Q: The target is a DUF3168 domain-containing protein from Bacillales: MIKTVLKYILSDQKLLSLVGYTDKNKRINSYEAFNNEDHPNIVYEVSPFLASEGTTQYRCDIRVTTKDVLLLESISNRLLFLFHKKKTGVKINETIIYSSKHAGGSGIVFYPDYEVFEQTLTFNIKAN

The starting binder is a nanobody: QVQLQESGGGLVQAGGSLRLSCTTSGFTSSILLLSWFRQAPGEEREFVGAIITENGSTYYADSVKGRFTISRDNAKNTFYLQMNSLKTEDTAVYYCAAFLLDSGGNDQEPDVDYWGQGTQVTVSS

Predicted complex (target, then binder):
């Protein structure tokens, strides 16, 4: 699921442009890539929490950090656009995402010592 | 009526410098981000760098950090890409782009970003 979520994020050119992503720039990383000082930065984590017959429900937490609150809002709104899908699934390679819904997150937090703004978005993903 | 226009491209020797300009006009909404991209023949367009208009913070692709600098002249509605220590791999068409603040609730122009027509930079060895 980690690779599937990454491939889905990387399929959106608008998000990549806002973040300044390149293949040589690690601005979008999984949970373990938390030591990057480059901003904007996206760190995501995917974990299963309920398995049923033929489907699994996943919790996806996406943390966005930026040097500007308005850029943070734009990136977060784009992530909501990409992941808040109620009806039809998206196929990524062999995986079908049946649904992805916004399930929570944080408000915007400012960290004065690092001069960064942060927001976390949580999605519930149902997939095979 | 938003327009972006690049200028300052040309032929330069490796190790040399070049400054690109992007003039912005017709913006009625606030610009969030001004960016430079480049595209070499047969390759996809790649991010070069950006400036956040609110606070002047900049961020760059790793391949250009320390060599390229973005700055603005608000009086001229122009932002610049100063390219130093140029390499042959910097040869590309360079594009400027503008990303606006989300107008909130305006469904007529969702996800709109603006691009210039591009300017050629050629670095000879």
């Amino acid at each position: 699921m980690i690779k599937t979520v990454l491939k889905y994020i990387l399929s959106d050119q608008k998000l990549l442009s806002l973040v300044g992503y390149t293949d040589k720039n690690k601005r979008i990383n999984s949970y373990e890539a938390f030591n990057n000082e480059d901003h904007p930065n996206i760190v995501y984590e995917v974990s299963p929490f309920l398995a049923s017959e033929g489907t699994t429900q996943y919790r996806c937490d996406i943390r966005v950090t930026t040097k500007d609150v308005l850029l943070l809002e734009s990136i977060s709104n784009r992530l909501l656009f990409l992941f808040h899908k109620k009806k039809t699934g998206v196929k990524i390679n062999e995986t079908i995402i049946y649904s992805s819904k916004h399930a929570g997150g944080s408000g915007i937090v400012f960290y004065p010592d690092y001069e960064v703004f942060e927001q976390t978005l949580t999605f519930n993903i149902k997939a095979n | 009526q938003v327009q972006l226009q690049e200028s300052g491209g040309g032929l330069v020797q490796a190790g040399g410098s070049l400054r690109l300009s992007c003039t912005t006009s017709g913006f009625t909404s606030s610009i969030l981000l001004l960016s430079w991209f480049r595209q070499a023949p047969g390759e996809e367009r790649e991010f070069v760098g950006a400036i956040i208009t609110e606070n002047g913070s900049t961020y760059y692709a790793d391949s250009v950090k320390g060599r390229f600098t973005i700055s603005r002249d608000n009086a001229k509605n122009t932002f610049y890409l100063q390219m130093n220590s140029l390499k042959t791999e910097d040869t590309a068409v360079y594009y400027c782009a503008a990303f606006l603040l989300d107008s909130g609730g305006n469904d007529q122009e969702p996800d709109v970003d603006y691009w210039g027509q591009g300017t050629q930079v050629t670095v000879s060895s």

How does it sit?

A: With each chain numbered sequentially, binder L32, I52 and L101 cover target L70 and L71, while binder L33, Y59 and F99 gather around the helix bearing target K14, S17 and L18. The framework reaches nearby loops. All structures and binding changes here are computed predictions, unconfirmed by measurement.

Q: What about E to S at position 54 with E to S at position 109?

A: In CDR2, E54 touches target L70 near D68; in CDR3, E109 has no steady partner. The pair is predicted to be beneficial, giving the new working design. S54 hydrogen-bonds to target D68, and S109 to target K14. Relieving repulsion between acidic side chains may help, though neither mutation is isolated.

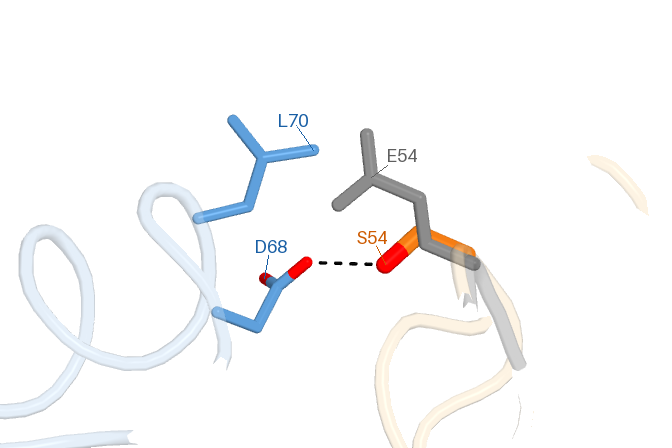
E to S at position 54, with the old side chain gray, the new orange, and target D68 and L70 blue. Here and below, any dashes link polar atoms that lie close in one sampled model; the description keeps to bonds found in a majority of the models.

Q: And Y to D at position 59?

A: This CDR2 tyrosine hydrogen-bonds to the target's L18 backbone and rests against its R27, P40 and L71. Predicted affinity is much lower. No reliable pose emerges, probably because a short, charged side chain cannot replace the ring's packing.

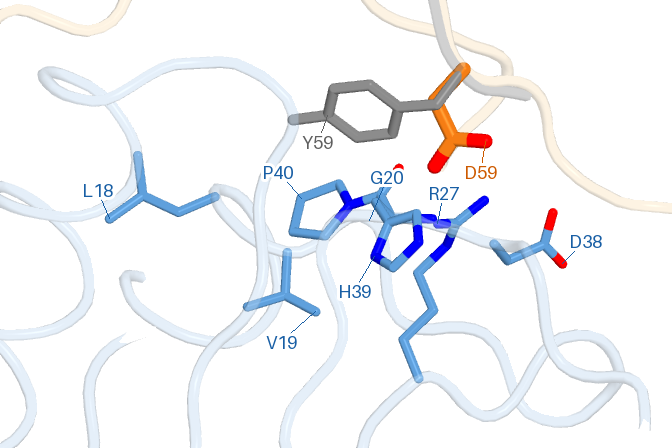
Y to D at position 59, overlaid on the earlier pose near target L18, R27 and P40.

Q: How about N to R at position 55, G to S at 104 and S to D at 109?

A: N55 hydrogen-bonds to the target's K67 backbone, G104 grazes target R78, and S109 bonds to target K14. The combination is predicted to be strongly deleterious. Its placement is uncertain; arginine might repel target K67, but the mutations cannot be separated.

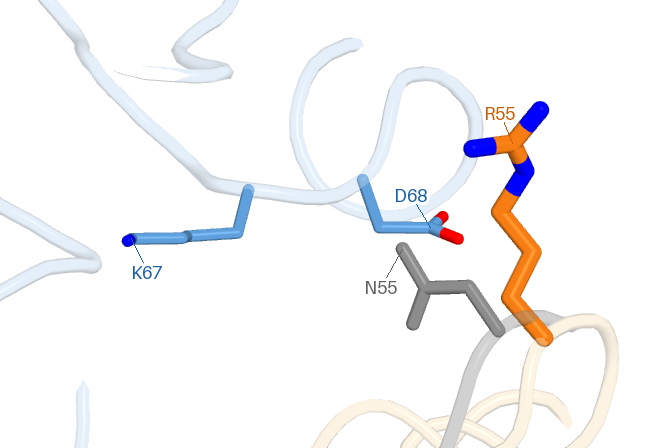
N to R at position 55, beside target K67 and D68.

Q: What of L to F at position 32, N to G at 106 and D to E at 107?

A: L32 in CDR1 lies against target L70 and L71, N106 has no stable contact, and D107 brushes target F81. Predicted affinity is far lower. F32 adds target S74 and the other two change little, so contacts do not explain the loss.

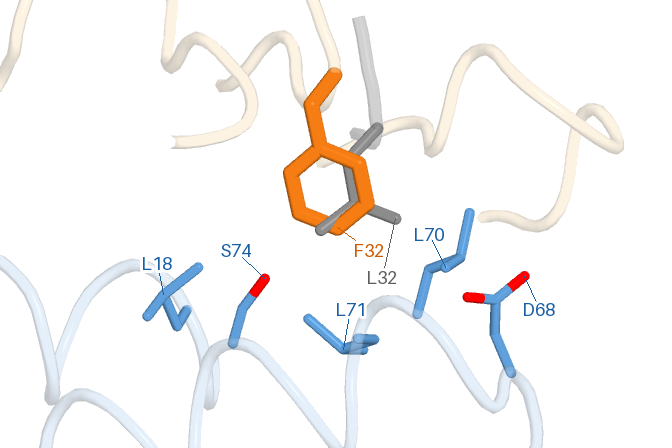
L to F at position 32, near target L70, L71 and S74.

Q: Take Y to G at position 59, F to Q at 99 and D to E at 111.

A: Y59 spans target L18, R27, P40 and L71; in CDR3, F99 covers target S17 and L18, and D111 meets target Q13. These are predicted to be highly deleterious together. No dependable complex results, plausibly because two aromatic packing surfaces disappear.

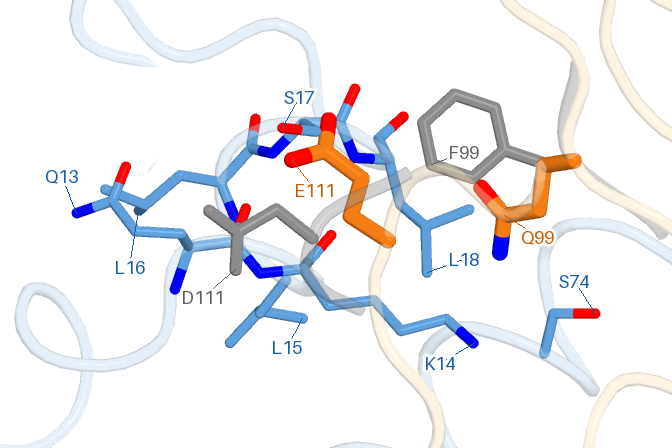
D to E at position 111 and F to Q at 99, overlaid on the earlier pose near target Q13, S17 and L18.

Q: And F to S at position 99 alone?

A: The ring lies on target S17 and L18. Without it, predicted affinity is much lower. The binder cannot be placed confidently; serine is probably too small and polar to cover that leucine.

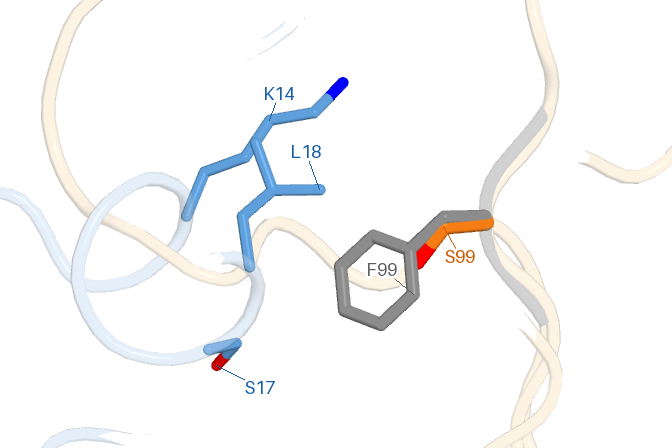
F to S at position 99, overlaid on the earlier pose near target K14, S17 and L18.

Q: What follows from S to N at position 57 with S to D at 109?

A: S57 in CDR2 skims target K67, and S109 bonds to target K14. The pair is predicted to be strongly deleterious. The pose is unresolved and the cause unclear, since aspartate near lysine would ordinarily seem favorable.

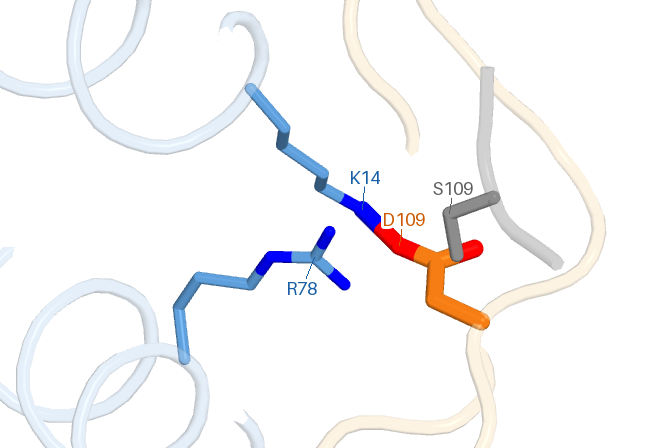
S to D at position 109, near target K14 and R78.

Q: Consider S to N at position 30, N to G at 106 and P to I at 110.

A: S30 and N106 lack steady partners, while P110 lightly touches target K14. Predicted affinity is lower. None of the replacements holds a contact, so an effect on loop shape is only a guess.

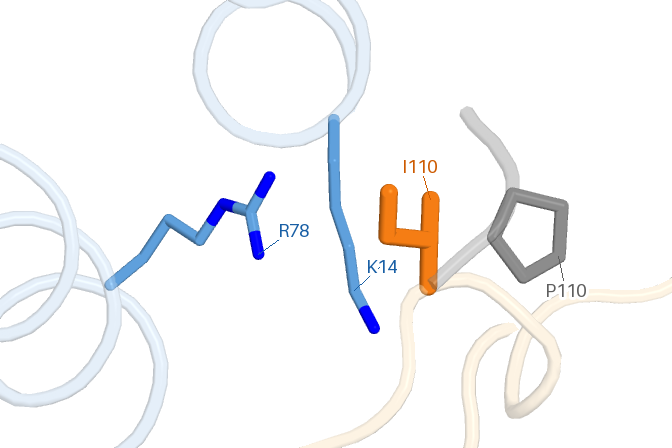
P to I at position 110, near target K14 and R78.

Q: What about L to Y at position 32, S to G at 57 and D to S at 111?

A: L32 meets target L70 and L71, S57 grazes target K67, and D111 touches target Q13. This design's predicted affinity is far lower. It has no trustworthy pose. Both designs with an aromatic residue at 32 suffer, hinting at crowding, but both carry other mutations.

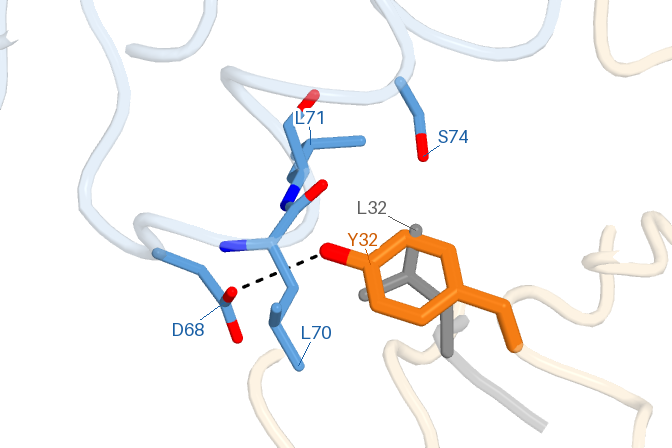
L to Y at position 32, near target L70 and L71.

Q: And G to S at position 104 alone?

A: This CDR3 glycine only brushes target R78. The mutation is predicted to be beneficial and joins the working design. S104 nestles against target N77 and R78, its backbone hydrogen-bonding to the latter. Binder D107 gains a salt bridge to target R78, binder N106 a backbone bond to target K14, and binder N55 contact with target D68. Serine may settle the loop against the helix, a benefit hidden in the earlier combination.

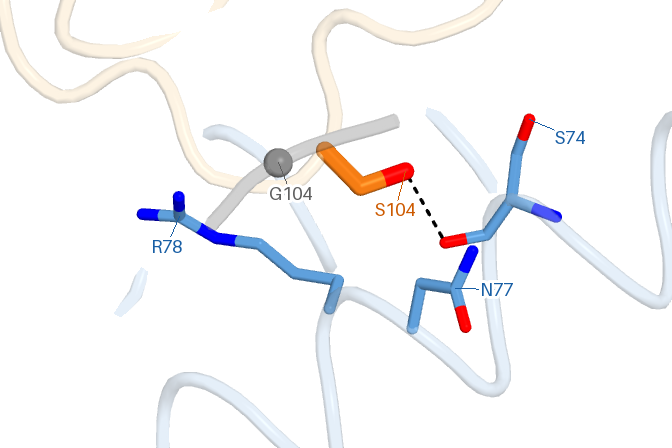
G to S at position 104, beside target S74, N77 and R78.

Q: How does P to L at position 110 fare?

A: P110 now shares a backbone-to-backbone hydrogen bond with target K14. Leucine is predicted to be strongly deleterious. It loses that bond and merely skims target S74. Although binder D111 gains a salt bridge to target R78, binder S104 loses its bond there and its contact with target N77, suggesting a rearranged loop.

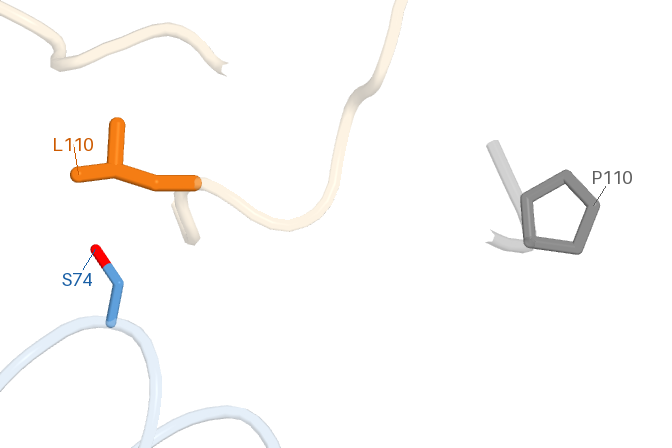
P to L at position 110 near target S74, with the old binder overlaid on the new pose.

Q: What of I to V at position 52, F to I at 99 and S to T at 104?

A: I52 contacts target D68 and L71, F99 target S17 and L18, and S104 target N77 and R78. Predicted affinity is higher, and all three enter the working design. V52 and I99 keep those partners, while T104 adds packing against target S74 and a hydrogen bond to target N77. Elsewhere, binder S103 replaces N106 in bonding to target K14, and binder L33 and L101 lose packing. Compact branched side chains may fit better, though credit cannot be divided.

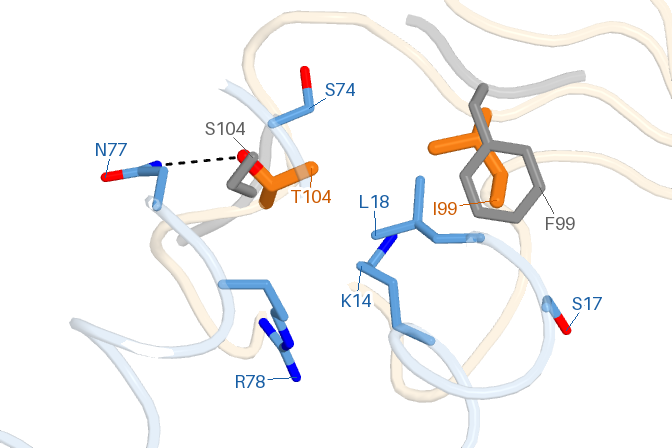
S to T at position 104 and F to I at 99, near target S17, L18, N77 and R78.

Q: Take L to V at position 33, S to D at 54 and Y to I at 59.

A: L33 grazes target S17 and L18, S54 bonds to target D68, and Y59 to the target's L18 backbone. The set is predicted to be highly deleterious. No convincing pose remains; renewed charge repulsion and the missing tyrosine are both plausible causes.

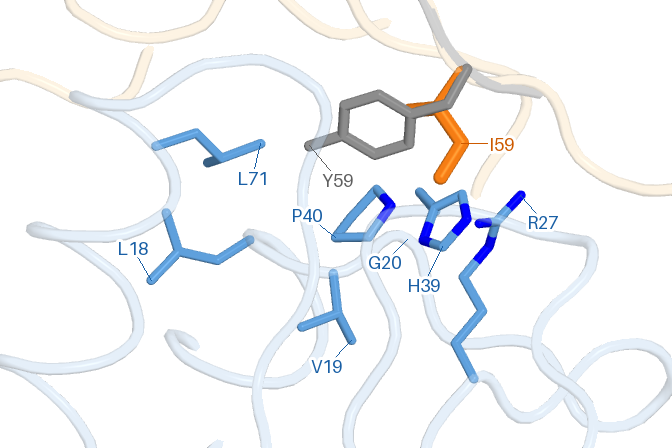
Y to I at position 59, overlaid on the earlier pose near target L18, P40 and L71.

Q: And P to R at position 110?

A: The proline's backbone bonds to that of target K14. Arginine is predicted to be neutral and is not carried forward. The bond survives, as it does not with leucine, suggesting that backbone placement matters more than proline's ring.

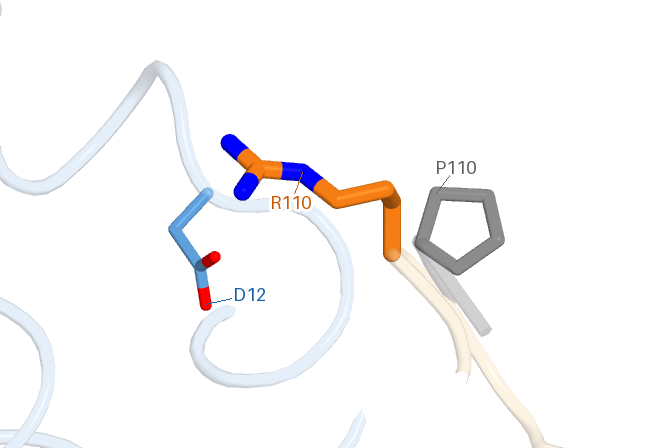
P to R at position 110, with target D12.

Q: What about S to G at position 54?

A: S54 bonds to target D68 and leans on target L70. Predicted affinity is about unchanged, and serine stays. Glycine hardly reaches either, and binder N55 loses a bond to target D68, while binder L32 gains target S74. Avoiding negative charge here may matter more than hydrogen bonding.

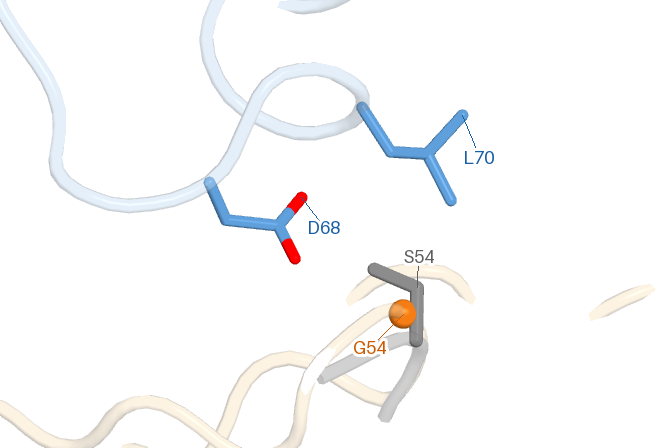
S to G at position 54, beside target D68 and L70.

Q: And V to Y at position 52, T to Y at 104 and D to I at 111?

A: V52 meets target D68 and L71, T104 engages target S74, N77 and R78, and D111 hydrogen-bonds to target K14 and S17. Predicted affinity is much lower. The placement is unreliable; the tyrosines may crowd their sites, and isoleucine's side chain cannot hydrogen-bond.

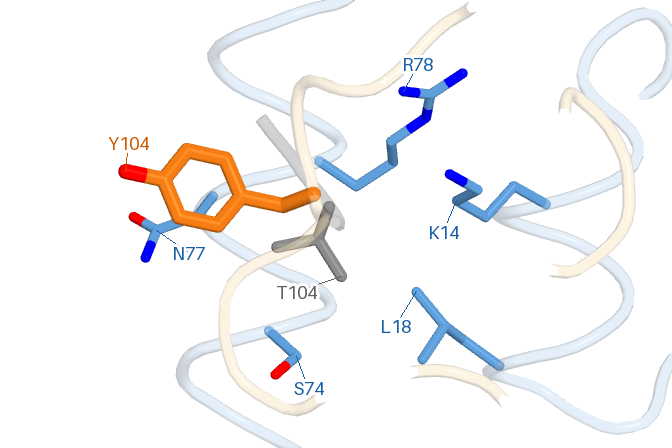
T to Y at position 104, near target S74, N77 and R78.

Q: Which design ranks highest overall?

A: The one carrying V52, S54, I99, T104 and S109, with predicted affinity far higher than the start's: QVQLQESGGGLVQAGGSLRLSCTTSGFTSSILLLSWFRQAPGEEREFVGAIVTSNGSTYYADSVKGRFTISRDNAKNTFYLQMNSLKTEDTAVYYCAAILLDSTGNDQSPDVDYWGQGTQVTVSS

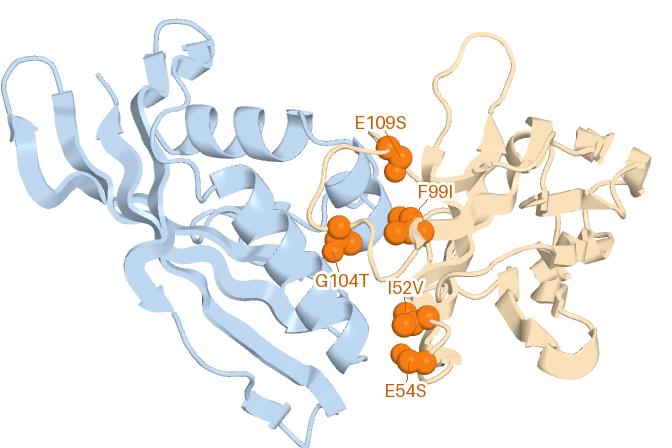
The final complex, with the target pale blue, the binder pale orange and side chains differing from the start as orange spheres.

Q: What does this target want from a binder?

A: The predictions favor tyrosine at binder position 59, bridging target L18, P40 and L71, and a hydrophobic residue at 99 over target L18. They favor serine or threonine at 104 against target N77 and R78, supported by binder D107, and a backbone at 110 that reaches target K14. Less certainly, they prefer aliphatic residues at 32 and 52 and a small, uncharged one at 54.

They disfavor aspartate at 59, serine at 99 and leucine at 110. Combined mutations also suggest avoiding acids beside target D68 and aromatic bulk at binder positions 32, 52 and 104.